Reading the interface of a minibinder for a DUF4411 protein

The starting design is a 76-residue minibinder that lays a five-stranded sheet across a mostly helical face of a DUF4411 domain-containing protein from Bradyrhizobium. Every structure and outcome here is computed, and none of these binders has been made or measured.

Target: MPKPYCLDSNIFIQAQNGPYAMDIVPGFWTWLDKESASGRIVSCRTVYEEMVGFGDELAVWVKDRDGTPFFQPPAAPVQAAYQPIAEYVVKTYPQHNASEFLKGADAWLIARAQVDGMIVVTGEQLVDATSKKPKIPNVCKQFGVEYIGPYEMLRQLGAKFITM

Starting design: MKFEFPRGFFMIVFMISNDSFILITNGKVYEISREELEEVKEEARRRYGEEVRITTRKFKKEGEEFELIFIEKAVR

On the binder's first strand, Phe10 and Ile12 meet target Tyr82, Phe10 also reaches Trp108, and Phe14 covers Val90, Gln95 and Ser99. The second strand sets Ile24 against target Ser99, Leu102 and Lys103. From the fourth, Arg57 forms a salt bridge with target Glu87, and Lys61 hydrogen-bonds to the backbone of Val90 and Tyr93. Each mutant is made from, and compared with, the current lead, initially this design.

What happens with F70N, on the binder's fifth strand?

Result: Predicted affinity is about unchanged. Phe70 rests against target Gln83 and Ala86, whereas asparagine hydrogen-bonds to Gln83. The binder moves, taking Phe10 off target Tyr82 and Trp108 and bringing Phe14 to Ala86 and Glu87. Gains may offset losses.

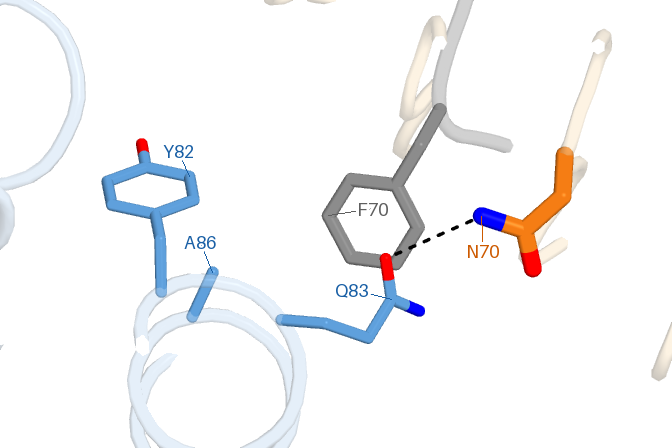
F70N beside target Tyr82, Gln83 and Ala86, with the old side chain gray, the new one orange and target residues blue. The close-ups each come from a single predicted structure, whose polar contacts are dashed; only those that persist from model to model count as bonds in the text.

How does K73R, farther along that strand, compare?

Result: It performs much like the lead in silico. Lysine only grazes target Gln79, and arginine keeps the charge without finding a lasting partner.

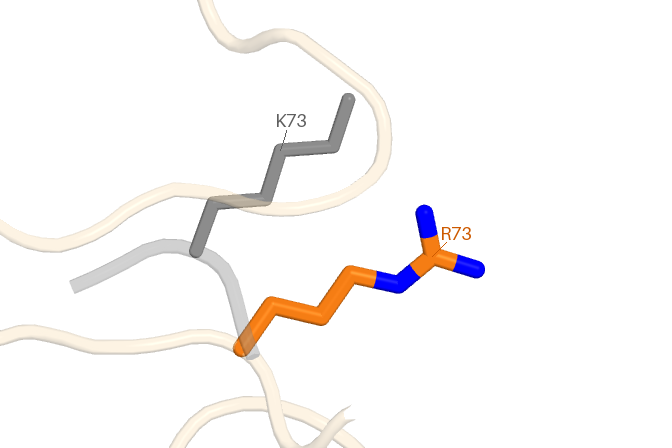
K73R, with no target residue near enough to draw.

What does the combination F10Y/K61H/E72A do?

Result: Predicted affinity holds roughly level. Tyr10 keeps target Trp108 but exchanges Gln79 and Tyr82 for Pro74. His61 gives up lysine's backbone hydrogen bonds, and Ala72 loses glutamate's bond to target Gln83. These bonds appear dispensable, at least in this combination.

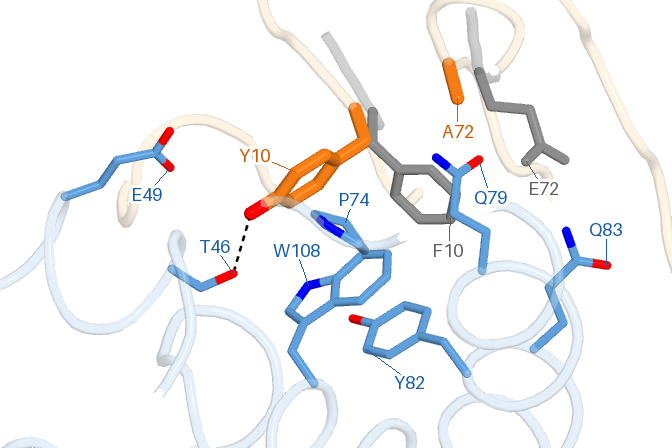
F10Y and E72A amid target residues including Pro74, Gln79, Tyr82, Gln83 and Trp108.

How does F59H/L68Q/E72T fare?

Result: It underperforms badly in silico. Binder Phe59 lies against target Val90 and Lys91, and Leu68 against Glu87; their polar replacements only brush the surface. Thr72 loses the bond to target Gln83, and the binder slides. Weaker nonpolar packing is a plausible cause, though no single mutation is isolated.

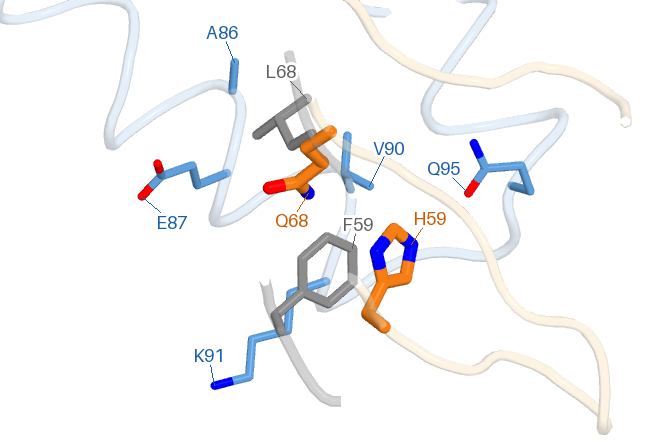
L68Q and F59H near target Ala86, Glu87, Val90, Lys91 and Gln95.

What follows from F70I/E72V/R76L, toward the binder's C-terminus?

Result: Predicted affinity is far lower. Ile70 retains target Gln83 but not Ala86, Val72 cannot hydrogen-bond to Gln83, and Leu76 loses arginine's faint contact with target Ala76. Added hydrophobicity brings no new packing here.

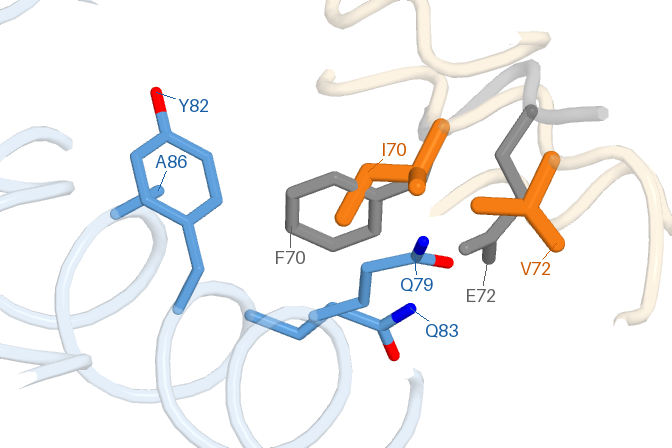
F70I and E72V beside target Gln79, Tyr82, Gln83 and Ala86.

And M15Q/I24L/F70Y, spread over three strands?

Result: This mutant falls far below the lead in silico. Gln15 preserves the backbone hydrogen bond to target Gln95. In a displaced binder, Leu24 leaves target Ser99, Leu102 and Lys103 for Tyr82, while Tyr70 keeps Gln83, loses Ala86 and bonds to Glu87. Chemically modest substitutions can together rearrange an interface.

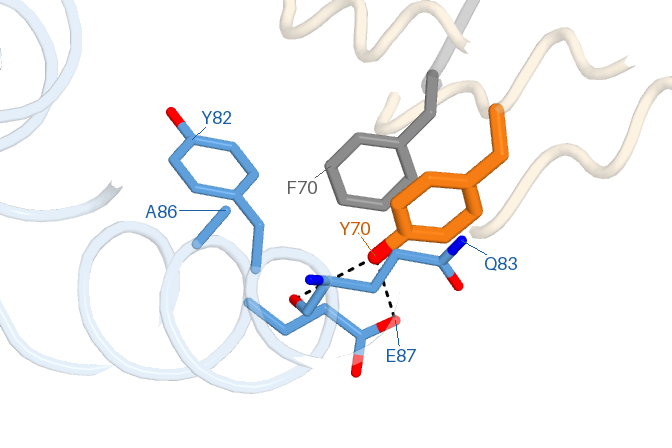
F70Y near target Tyr82, Gln83, Ala86 and Glu87.

What is the effect of R46E, a charge reversal in the binder's helix?

Result: Predicted affinity stays about the same. Neither side chain engages the target consistently, which probably explains the tolerance.

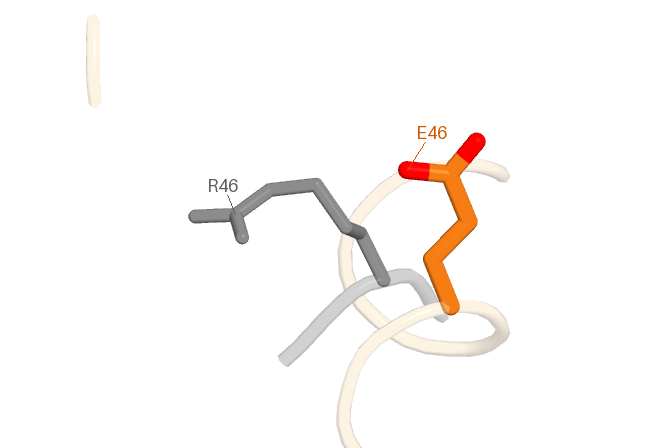
R46E, with no target residue close enough to show.

How does I22L, on the second strand, perform?

Result: Predicted affinity is lower. Isoleucine skims target Ser99, while leucine settles against Ser99 and Lys103. Elsewhere, however, binder Phe10, Ile16 and Phe70 lose target Tyr82, Gln95 and Ala86, respectively. The local gain seems to cost more than it brings.

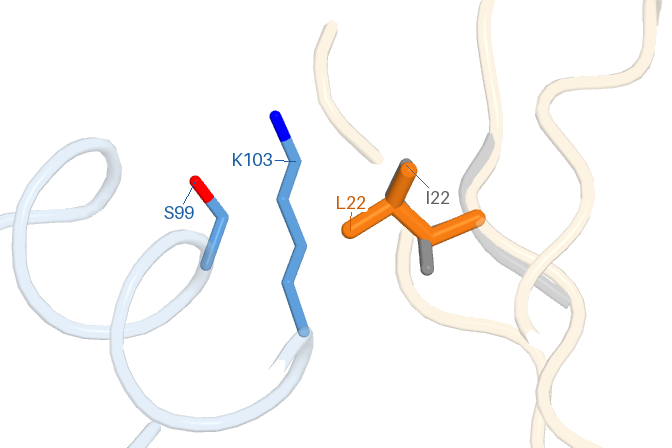
I22L near target Ser99 and Lys103, with the old binder overlaid on the new pose.

What does F70I do alone?

Result: It underperforms by a wide margin in silico. Isoleucine again holds target Gln83 without Ala86, and binder Phe10 and Glu72 lose target Tyr82 and Gln83, respectively. Offering neither a flat ring nor asparagine's hydrogen bond, it may simply fit poorly. This mutation could account for the earlier F70I/E72V/R76L result by itself.

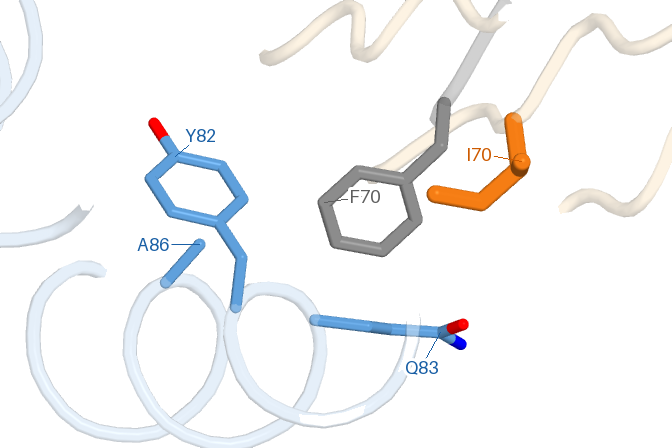
F70I beside target Tyr82, Gln83 and Ala86.

And F70H, at the same position?

Result: Predicted affinity is lower. Histidine touches and hydrogen-bonds to target Gln83 but lacks phenylalanine's contact with Ala86. As the binder repositions, Ile24 replaces Phe10 against target Tyr82 and Trp108. Bonding to Gln83 may soften the loss, but the contacts do not show why asparagine fares better.

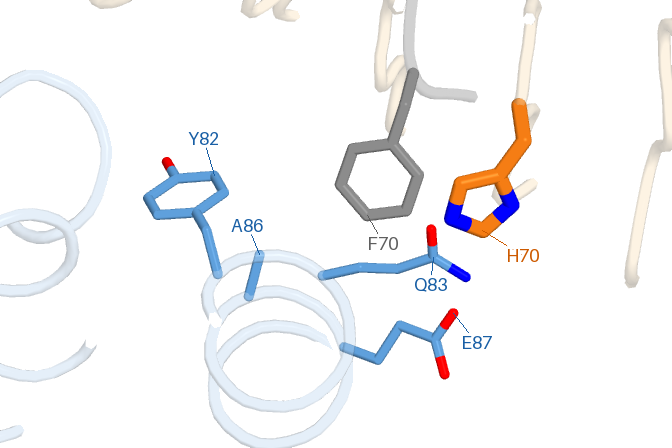
F70H near target Tyr82, Gln83, Ala86 and Glu87.

Where does G27Q/R57T/F59Q stand?

Result: Its predicted affinity is much lower. Thr57 forfeits the salt bridge to target Glu87, and Gln59 keeps Lys91 but loses Val90. In a binder loop, position 27 trades a glancing contact with target Lys103 for one with Glu49. The fourth-strand losses are the likelier causes, but cannot be separated.

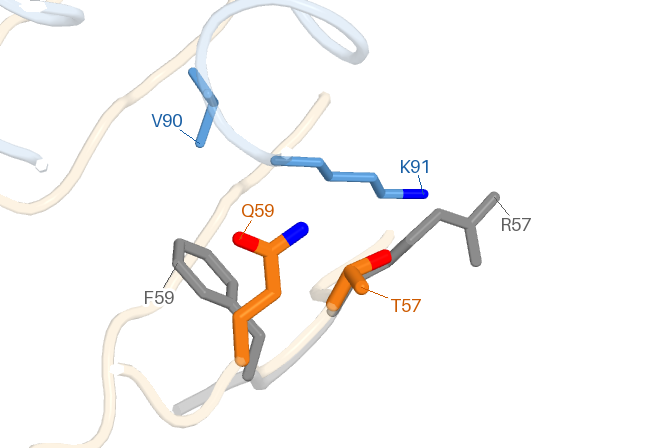
F59Q and R57T with target Val90 and Lys91, the old binder overlaid on the new pose.

What comes of A74I, in the binder's tail?

Result: It outperforms the lead in silico and is carried forward as the current lead. Neither alanine nor isoleucine makes sustained contact with the target, so the contacts leave the gain unexplained.

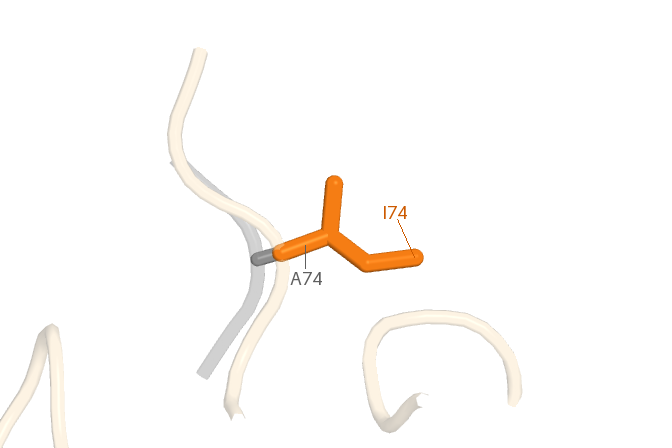
A74I, with no target residue near enough to draw.

How does K61F/F70T/K73A compare?

Result: Predicted affinity is far lower. The mutations remove the side chain that bonds to the target backbone at Val90 and Tyr93, the ring over Gln83 and Ala86, and a slight contact with Gln79. The binder cannot be placed reliably, so its new contacts are unknown.

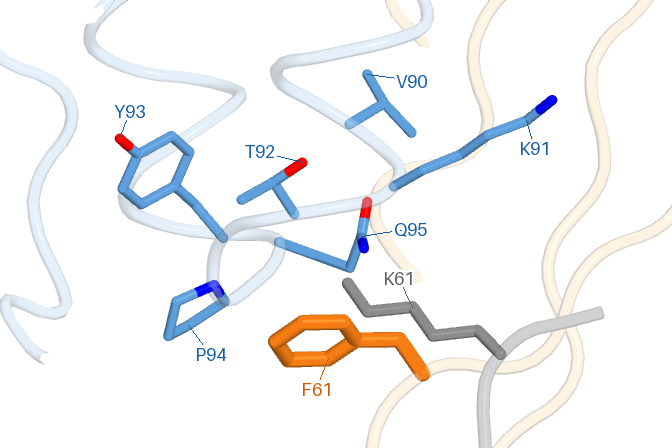
K61F beside the target stretch from Val90 to Gln95.

What about E72Q, on the fifth strand?

Result: The mutant roughly matches the lead in silico and is not kept. Its hydrogen bond moves from target Gln83 to Gln79, and binder Arg57 loses a bond it makes to Gln83 in the current lead. Position 72 apparently needs no negative charge.

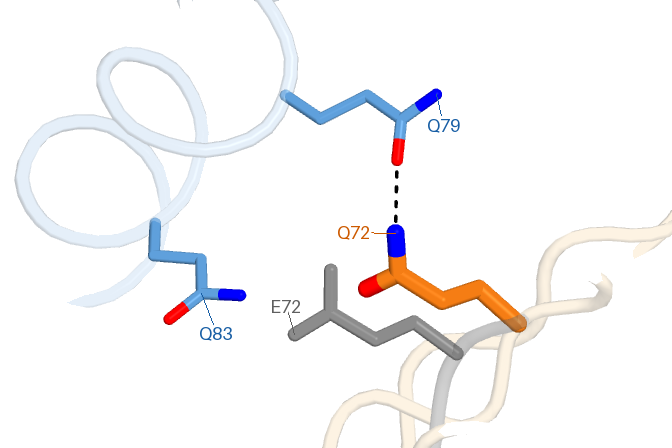
E72Q with target Gln79 and Gln83.

What happens with F14Q/I24Y/K61Y?

Result: It underperforms heavily in silico. The binder docks differently: Gln14 leaves target Val90 and Gln95 for Gln79, Tyr82 and Gln83, while Tyr24 moves from the Leu102 patch to Ala86, Glu87 and Val90. Tyr61 abandons lysine's backbone bonds and lands by target Gln72 and Ala75. The replaced residues may jointly set the original orientation.

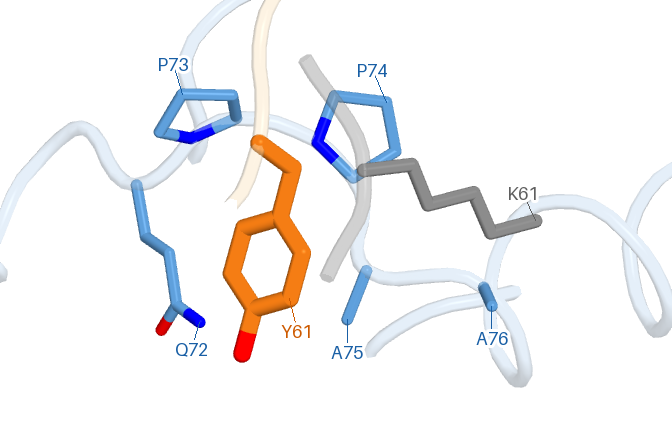
K61Y near target Gln72 through Ala76, with the old binder overlaid on the new pose.

How does V29I/F59V/R76Q fare?

Result: Predicted affinity is higher, and all three mutations pass into the current lead. On the third strand, Val29 reaches only target Lys103, whereas the larger Ile29 adds Ser99 and Glu100. Val59 keeps target Lys91 and swaps Val90 for Glu87, while binder Phe66 takes up Val90 and Ile22 gains Gln95. Position 76 stays clear of the target. Broader packing may explain the gain, though no mutation can be credited alone.

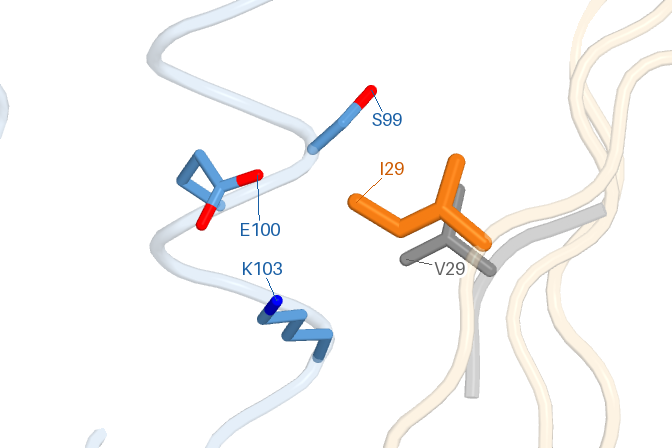
V29I beside target Ser99, Glu100 and Lys103.

What does E67T, on the fifth strand, do?

Result: It underperforms in silico. Neither residue has a regular target partner, although binder Ile22 loses target Gln95. Any effect is presumably indirect, and the contacts offer no clear mechanism.

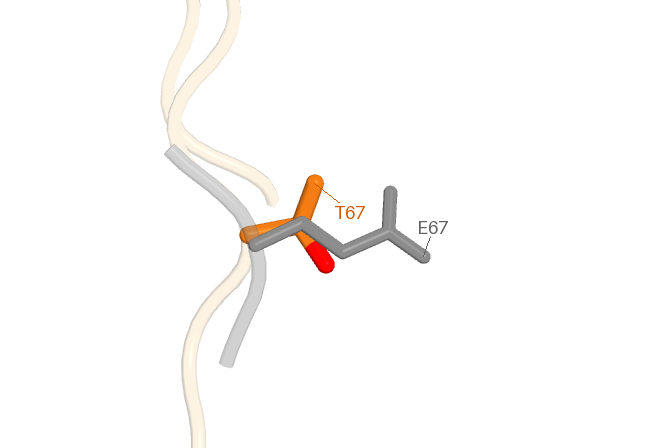
E67T, with no target residue close enough to show.

How does the charge reversal R57E perform?

Result: Predicted affinity is sharply lower. Arg57 hydrogen-bonds to target Gln83 and pairs with Glu87. Glutamate puts a like charge beside Glu87, and despite a new salt bridge to Lys91, the binder shifts and Phe10 loses target Tyr82 and Trp108. Repulsion replacing attraction is the likely cause.

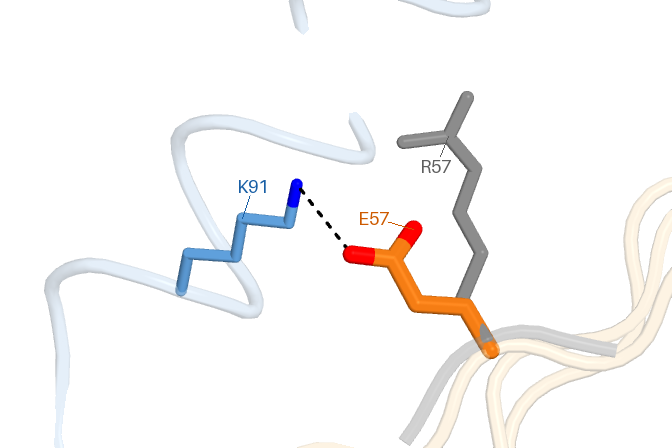
R57E with target Lys91, the old binder overlaid on the new pose.

What is the effect of V75P, in the tail?

Result: The mutant underperforms in silico. Valine lies against target Gln79, whereas proline meets Ala76 instead. Its rigid ring may restrict how the tail settles.

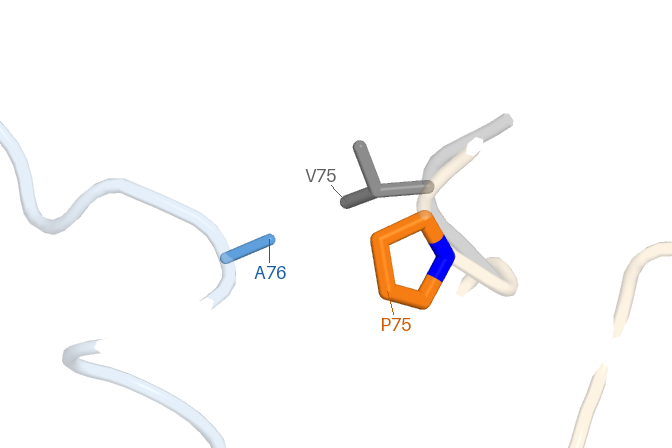
V75P near target Ala76, with the old binder overlaid on the new pose.

The best design overall carries V29I/F59V/A74I/R76Q. It far outperforms the starting design in silico, and its interface is modelled with confidence.

Final design: MKFEFPRGFFMIVFMISNDSFILITNGKIYEISREELEEVKEEARRRYGEEVRITTRKVKKEGEEFELIFIEKIVQ

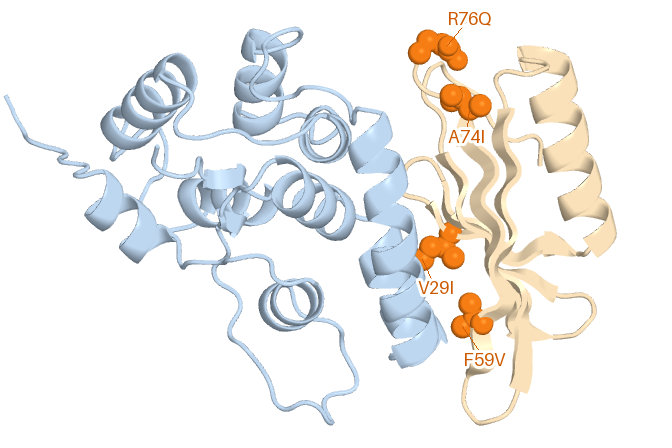
The final complex, with the target pale blue, the binder pale orange and side chains that differ from the start as orange spheres.

The predictions favor a broad nonpolar sheet face. Binder Phe10 and Ile12 cover target Tyr82, with Phe10 reaching Trp108; Phe14 and Phe66 cover Val90; and Ile16 and Ile22 meet Gln95. Ile24 and Ile29 span the target patch from Ser99 to Lys103. Binder position 70 suits phenylalanine over target Tyr82, Gln83 and Ala86, with asparagine tolerated. Position 57 favors arginine opposite target Glu87, while positions 59 and 68 appear to suit nonpolar side chains, valine sufficing at 59. The hydrogen bonds from binder Lys61 and Glu72 seem more negotiable.

The predictions disfavor a negative charge at binder position 57, isoleucine or histidine at 70, leucine at 22 and proline at 75. Polar replacements at 14, 59 and 68 are suspect, though seen only in combinations. Away from the interface, they favor Ile74 and keeping Glu67, for reasons the contacts do not reveal.